The target is 2-amino-4-hydroxy-6-hydroxymethyldihydropteridine pyrophosphokinase, a folate biosynthesis enzyme, here from Elusimicrobiota.

Target sequence: MSRAVIALGSNIAPAKEHIDRAIKALSAAGTVKEVAPYIISKPEGYSHQEDFINTVLILSTPFQPMPLLKKLKALEKELGRKPTFTNGPRVIDLDILFYDDLVLFEDDPQYHLFLPHPRLHEREFVLKPLSYLLPDYVHPKLGKPIYRLYRELMKKKGAPTCRIL

The starting design is a 67-residue minibinder: MKLDEETYEKAMELFEKLFEAYFEAMEKVDEAWPNMSEEAKKAFKEAFKETKKILKKIFKFIKENRE

Folding the sequences together gives this model.
């Protein structure tokens, strides 16, 4: 069994229920060990989208990294299979942030897998729930604990754009 | 006891501030780390570990008592 850290996001009403259903569906990929506080952020500009809701969780999984990614992508399609139009917004996003302490790039004809996720440290809506979940975990590529990455990001941004739900 | 929506929102706002203060404290201790005795280093490591456990329990209590 390996430790995967999974990010979940939805901006389609009812977003919280979509996240809740996705967490239950992750039982097909392993055992959910801990779920971070849900984070809500308001859409900016001229968006007609609902509030964006995010969380992160710890998944104990028997799947190797690429099989796990394929399982998550299949779950995204299952959970979003009832769109009203062909190019409609995605109901749920599922991303692998970490898989154990692996630093790797893996490729196949359908998917590109980067571990750790290459942009997690640039995203408040990922770092905030992650810092509540694993504040002292050291990023295996960047060499800094998560709370430090979060604090550094927030110093650059000046003002928070999301809060706990 | 159950928390109404207004009380729940205020409780989560305060919890969020507590966690931010915890991160700030960790940062300040890290900055002072090279000048600390080994006894002080050990004490702060244990204090932050226990504080994290307490903060997670507070979150769970607030969440589980939402109306």
């Amino acid at each position: 069994m390996s430790r995967a850290v999974i990010a979940l996001g939805s901006n389609i009403a009812p977003a919280k229920e979509h996240i809740d259903r996705a967490i239950k569906a992750l039982s097909a990929a392993g055992t959910v060990k801990e779920v971070a506080p849900y984070i809500i952020s308001k859409p900016e500009g001229y968006s007609h989208q609902e509030d964006f809701i995010n969380t992160v969780l710890i998944l104990s999984t028997p799947f190797q990294p690429m099989p796990l990614l394929k399982k998550l992508k299949a779950l995204e399609k299952e959970l979003g299979r009832k769109p009203t139009f062909t190019n409609g917004p995605r109901v749920i996003d599922l991303d692998i942030l970490f898989y154990d302490d692996l630093v790797l790039f893996e490729d196949d004809p359908q998917y590109h897998l980067f571990l750790p996720h290459p942009r997690l440290h640039e995203r408040e809506f990922v770092l905030k729930p992650l810092s509540y979940l694993l504040p002292d975990y050291v990023h295996p590529k960047l060499g800094k604990p998560i709370y430090r990455l979060y604090r550094e990001l927030m110093k650059k941004k000046g003002a928070p754009t999301c809060r706990i739900l | 006891m159950k928390l109404d929506e207004e009380t729940y929102e205020k409780a989560m706002e305060l919890f969020e501030k507590l966690f931010e203060a915890y991160f700030e404290a960790m940062e300040k201790v890290d900055e002072a780390w090279p000048n600390m005795s080994e006894e002080a280093k050990k004490a702060f490591k244990e204090a932050f570990k226990e504080t994290k456990k307490i903060l997670k329990k507070i979150f769970k209590f607030i969440k589980e008592n939402r109306e």

The site on the target includes a helical stretch around K128, S131 and Y132, the adjoining loop with P135 and D136, and another helical stretch from Y147 to K155. E34, P37 and the C-terminal residues R163 to L165 also take part. The binder presents two helices to this surface.

Nothing here was measured: the structures and the effects on binding are all predictions. Every mutation is in the binder, and each variant is compared with the baseline, the top design up to that point.

What do E20D and E24G do in the binder's first helix?

Result: Predicted affinity is essentially unchanged, and the baseline stays. The shorter D20 gives up a hydrogen bond to target Y150 and makes a backbone hydrogen bond with target R151 instead. G24 only grazes R151, which E24 rested against. Neither glutamate seems essential here.

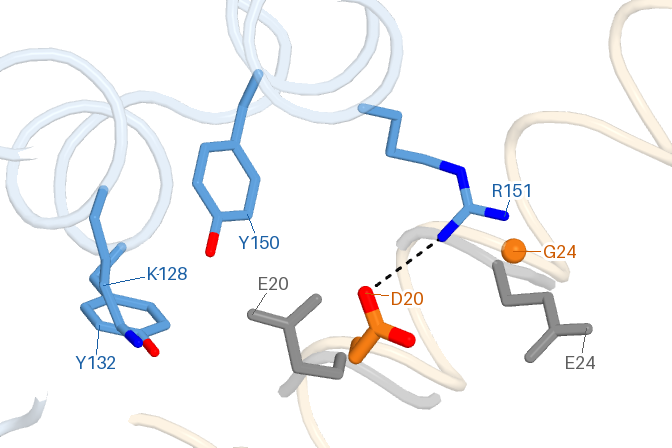
E20D and E24G near target K128, Y132, Y150 and R151, with old side chains in gray, new ones in orange and target residues in blue. The close-ups each come from a single predicted structure, whose polar contacts are dashed; a bond that most other predictions lack is treated as absent in the text.

How does the design respond to M12E and K52E, one in each helix?

Result: Predicted affinity decreases sharply, and the variant is dropped. The complex can no longer be modelled reliably. In the baseline, M12 lies against target I164 and K52 forms a salt bridge with target D136. An acid beside a hydrophobic side chain, or facing another acid, could each be costly.

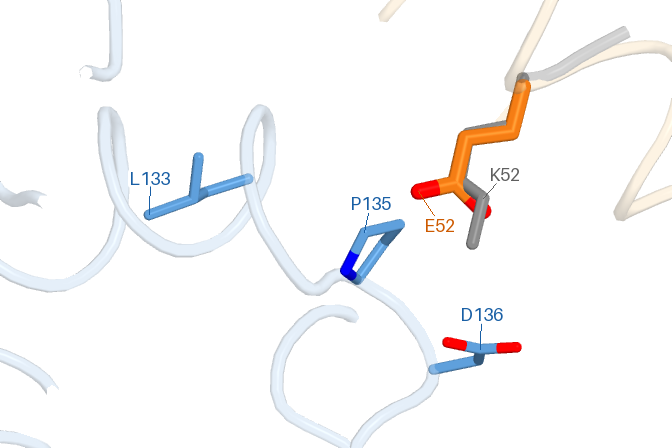
K52E with target L133, P135 and D136.

What about tyrosines at two positions, F15Y and K52Y?

Result: Predicted affinity increases. Y15 touches target I164 just as F15 did. Y52 stays against target P135 but trades the salt bridge with D136 for hydrogen bonds to the target backbone at Y132 and L133. A ring that covers proline and carries a hydroxyl plausibly suits this spot, though the two mutations share the credit. Both enter the baseline.

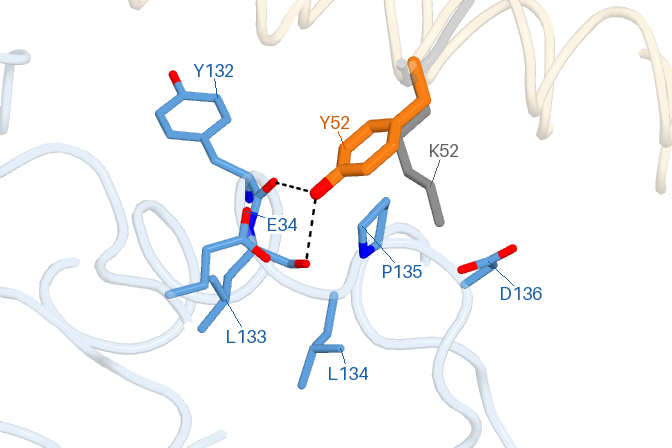
K52Y with target E34 and Y132 through D136.

What happens with Y8K, E20V and F23L together in the first helix?

Result: The combination is computed to be strongly unfavorable and is discarded. No trustworthy binding mode emerges. In the baseline, Y8 hydrogen-bonds to the backbone of target L165, E20 hydrogen-bonds to target Y150, and F23 nestles among target S131, Y132, Y147, Y150 and R151. With all three changed, the loss cannot be assigned to one.

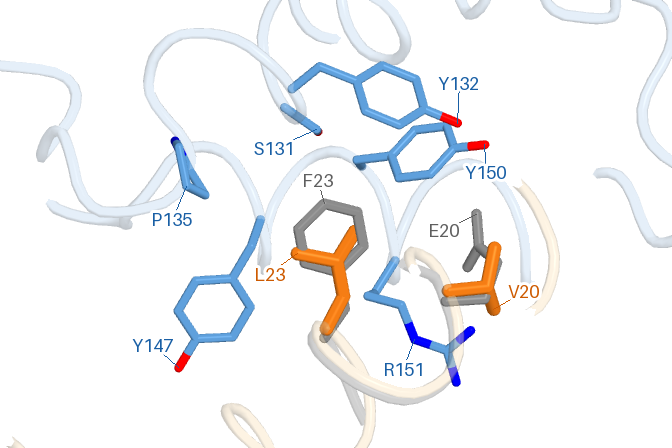
F23L and E20V with target S131, Y132, P135, Y147, Y150 and R151.

What does M26K, farther along the first helix, do on its own?

Result: Predicted affinity is higher, and K26 joins the baseline. Lysine keeps methionine's contact with target Y147 and adds a salt bridge to target D136. Its long hydrocarbon stem can lie against the ring while its amine reaches the acid, which probably explains the gain.

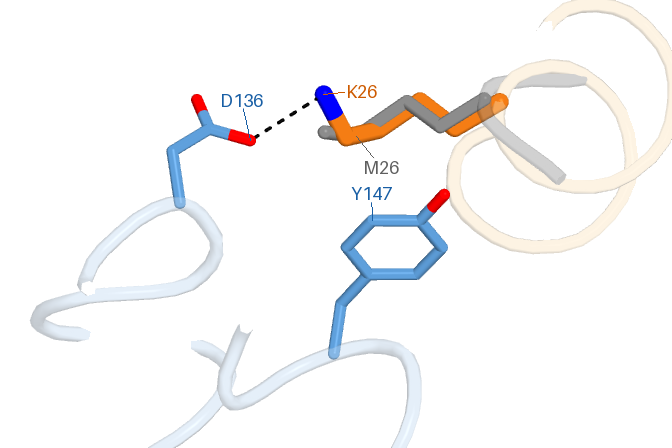
M26K with target D136 and Y147.

How does F23H fare alongside R66K, in the binder's tail?

Result: Predicted affinity is lower, so neither is kept. H23 gains a hydrogen bond to target S131 but loses contact with Y132. R66 only brushed target L165, and K66 makes no lasting contact. Binder Y8 also lets go of L165. The new hydrogen bond apparently does not offset these losses.

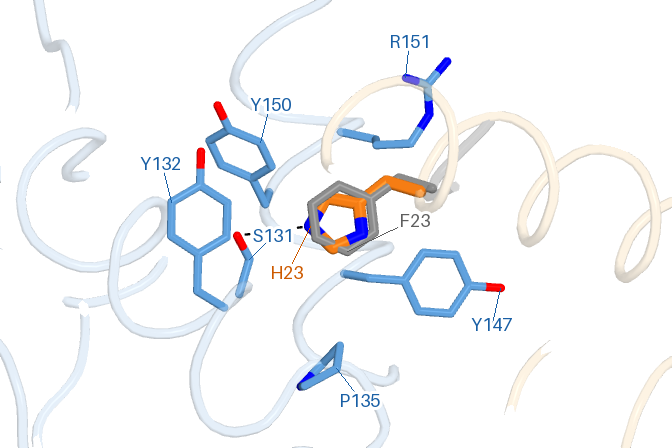
F23H with target S131, Y132, P135, Y147, Y150 and R151.

What is the effect of removing a charge with E24Q?

Result: There is no appreciable change in predicted affinity, and E24 stays. Q24 settles against target R151, which E24 only skims in this baseline. The charge at this position seems to contribute little.

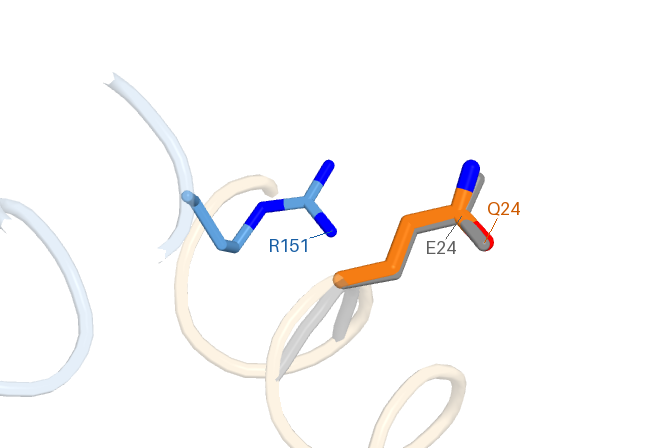
E24Q with target R151.

How do Y8M and F23N affect the design?

Result: Predicted affinity decreases steeply, and the pair is rejected. M8 loses tyrosine's hold on target L165, while the small, polar N23 keeps only target Y147 from phenylalanine's neighbors. New contacts elsewhere, including a hydrogen bond from binder R66 to the L165 backbone, do not appear to compensate.

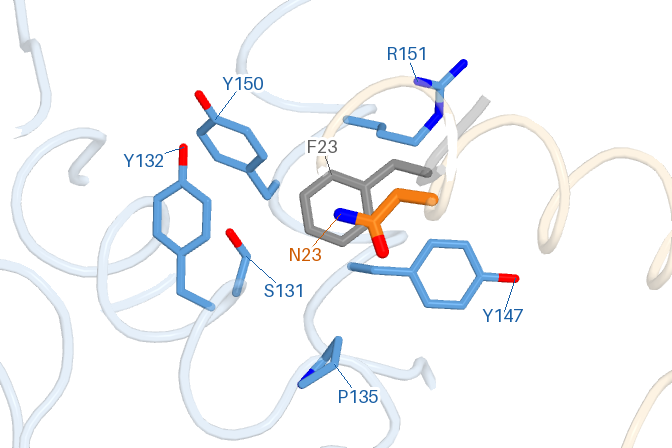
F23N with target S131, Y132, P135, Y147, Y150 and R151.

What does Y52M do in the second helix?

Result: This single mutation is computed to be highly unfavorable, so Y52 remains. Methionine cannot reproduce the hydrogen bonds to the target backbone at Y132 and L133, and it only skims S131, Y132 and P135. Contacts shift elsewhere too, with binder F23 leaving target Y132 and Y150. Tyrosine likely anchors the helix in a way that a flexible hydrophobic chain cannot.

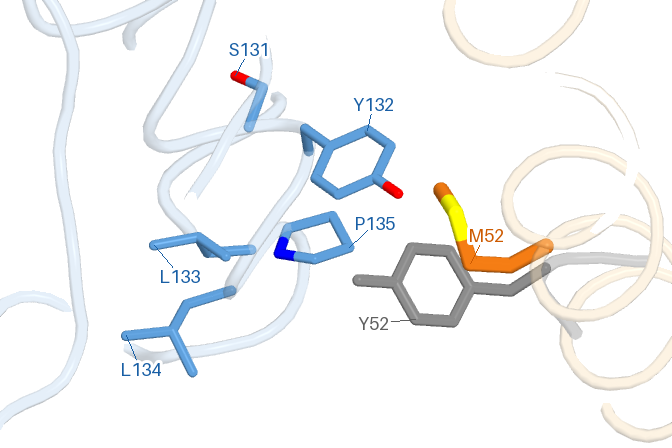
Y52M with target S131 through P135.

What comes of the conservative pair Y15F and E27D?

Result: Predicted affinity decreases, and the baseline is retained. F15 still meets target I164. E27 forms salt bridges with target R148, R151 and K155, whereas the shorter D27 keeps only R151. Reduced reach into this basic patch is a likely cause, though the lost hydroxyl at position 15 may also matter.

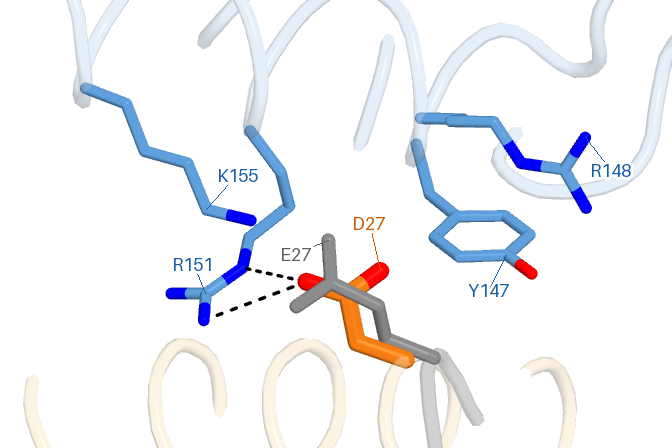
E27D with target Y147, R148, R151 and K155.

How does the first helix take Y8D, E16L and Y22F?

Result: Predicted affinity is much lower, and none is carried forward. The binder's placement becomes uncertain. Y22 was only lightly in touch with target D136, but Y8 held target L165, and E16 paired with target K128 and hydrogen-bonded to the I164 backbone. Leucine's side chain can make neither polar interaction, so positions 8 and 16 are the likelier culprits.

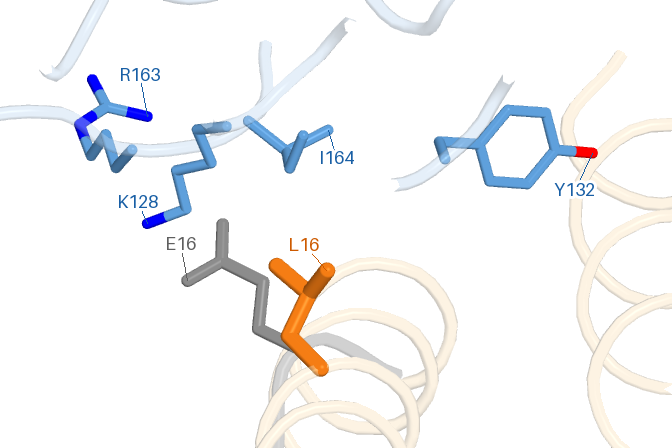
E16L with target K128, Y132, R163 and I164.

What if F19M, E20L and F23Q change the middle of that helix?

Result: The set is computed to be very unfavorable and is left behind. M19 preserves the contact with target Y132. L20 loses the hydrogen bond to target Y150 and the salt bridge to R151. Q23 hydrogen-bonds to target S131 but leaves Y132 and Y150. As with histidine, a polar group may be a poor trade among these tyrosines.

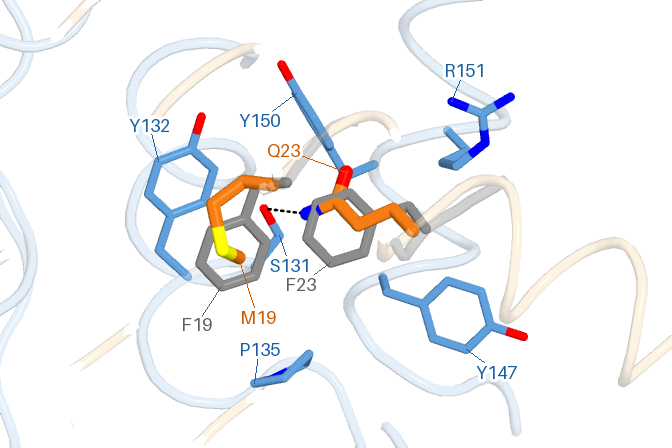
F23Q and F19M with target S131, Y132, P135, Y147, Y150 and R151.

And the all-hydrophobic set M12L, E20F and F23I?

Result: Predicted affinity is lower, leaving the baseline as it was. L12 touches target L165 as well as I164, but binder Y8 loses its hydrogen bond to L165. F20 gives up glutamate's polar contacts and hardly reaches target Y150, while I23 retains only target Y147 and R151. Hydrophobic character alone does not seem sufficient.

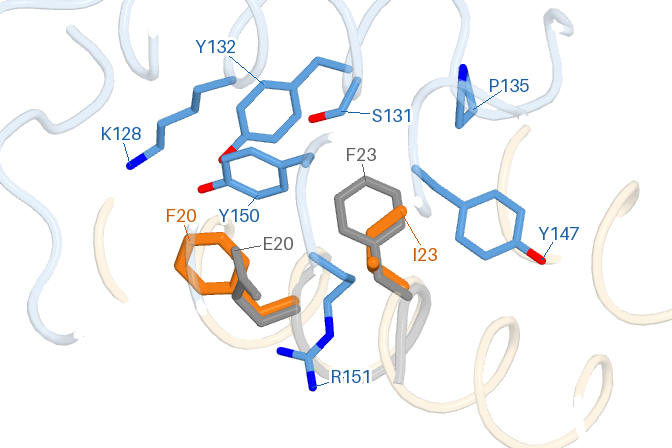
F23I and E20F with target K128, S131, Y132, P135, Y147, Y150 and R151.

Where do F23E and K56Y take the design?

Result: Predicted affinity decreases by a wide margin, and both are discarded. No dependable arrangement of the complex is found. F23E would put a charge among the target's tyrosines, and K56Y removes the lysine that pairs with target E34. Either could be responsible.

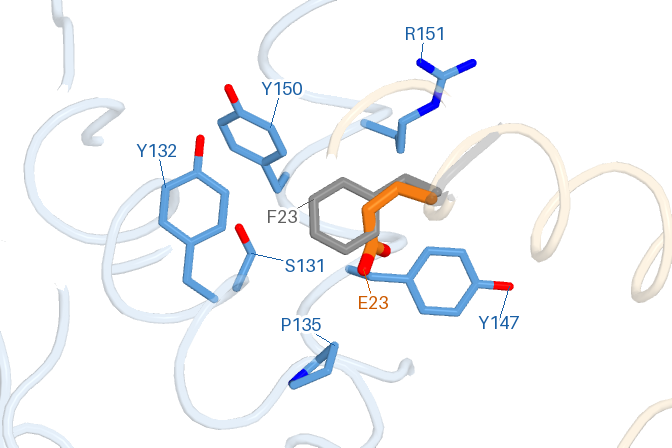
F23E, laid onto the earlier design's pose, with target S131, Y132, P135, Y147, Y150 and R151.

What does E20M do by itself?

Result: Predicted affinity is about level, and E20 stays. Methionine replaces the hydrogen bond to target Y150 and the salt bridge to R151 with nonpolar contact against both. The exchange appears even, suggesting that position 20 does not strictly need a charge.

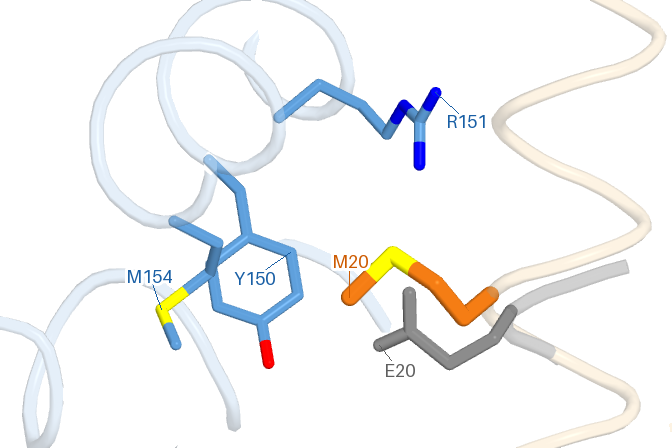
E20M with target Y150, R151 and M154.

How do E24Y and F59V work out, one in each helix?

Result: The pair is computed to be unfavorable and is not adopted. Y24 gains contact with target R151, while the small V59 scarcely reaches target P37, which F59 covered. Since position 24 tolerated glycine and glutamine, losing the ring at position 59 is the more probable cause.

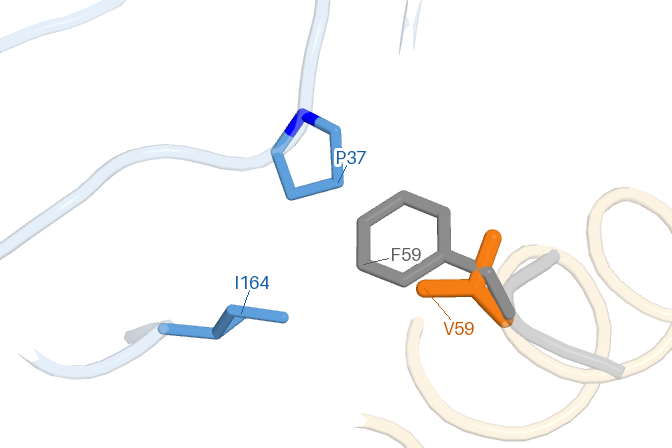
F59V with target P37 and I164.

What follows from E9K, F23L and F59Y?

Result: Predicted affinity increases, and all three enter the baseline. Neither residue at position 9 engages the target consistently, and Y59 covers target P37 as F59 did. L23 keeps only target Y150, but binder Y15 now touches target Y132, and binder E20 gains a salt bridge to K128 and a hydrogen bond to Y132.

Leucine may let its neighbors settle differently, but the contacts do not reveal which mutation drives the gain. F23L also appeared in a variant with much lower predicted affinity, alongside Y8K and E20V, so context matters.

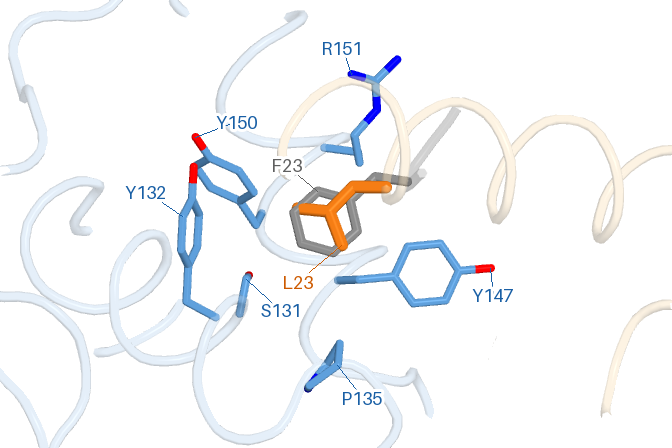
F23L with target S131, Y132, P135, Y147, Y150 and R151.

What do the larger side chains of K26R and Y59W bring?

Result: Predicted affinity is lower, so K26 and Y59 stay. R26 preserves the salt bridge to target D136 and the contact with Y147, and W59 touches target A36 as well as P37. Binder D30 gains contact with target Y147, while binder E20 no longer rests against Y132. These changes do not clearly explain the decrease.

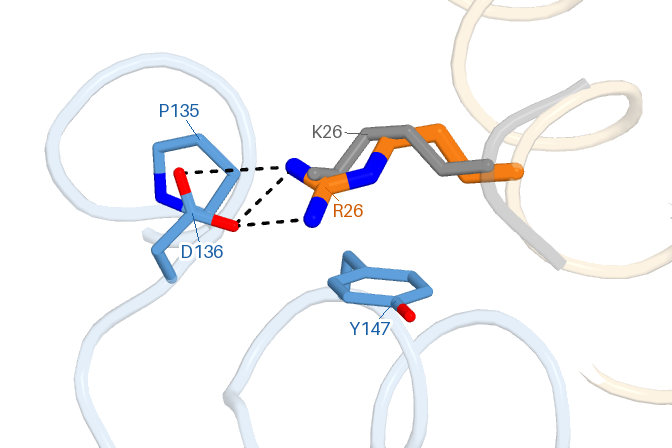
K26R with target P135, D136 and Y147.

The best design overall carries E9K, F15Y, F23L, M26K, K52Y and F59Y. Its interface is modelled with confidence, and its predicted affinity is much higher than that of the starting design.

Final sequence: MKLDEETYKKAMELYEKLFEAYLEAKEKVDEAWPNMSEEAKKAFKEAFKETYKILKKIYKFIKENRE

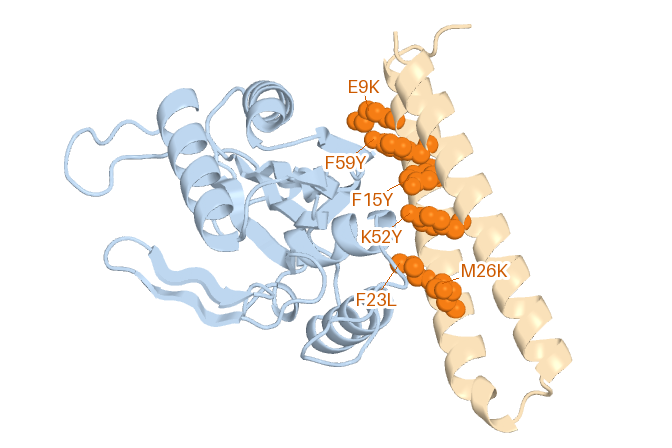
The final complex, with the target in pale blue, the binder in pale orange and side chains that differ from the start as orange spheres.

For this target, the predictions favor tyrosine at binder position 52, reaching the target backbone at Y132 and L133, and lysine at 26, bridging target Y147 and D136. These have the clearest support, because single mutations test them.

The evidence elsewhere is less direct. Favored designs keep binder Y8 at target L165, M12 and an aromatic residue at 15 against target I164, F19 against target Y132, and phenylalanine or tyrosine at 59 over target P37. Position 23 takes phenylalanine or, in a suitable context, leucine. Complementary charges complete the interface: binder E16 with target K128, E27 and D30 with the basic patch of R148, R151 and K155, and K56 with target E34. Binder positions 20 and 24 allow some latitude.

The predictions argue most directly against methionine at 52. They also caution against an acid at 12 or 52, polar residues at 23, replacing Y8, E16 or K56, shortening E27, and valine or tryptophan at 59, although each of these was tested only alongside other mutations.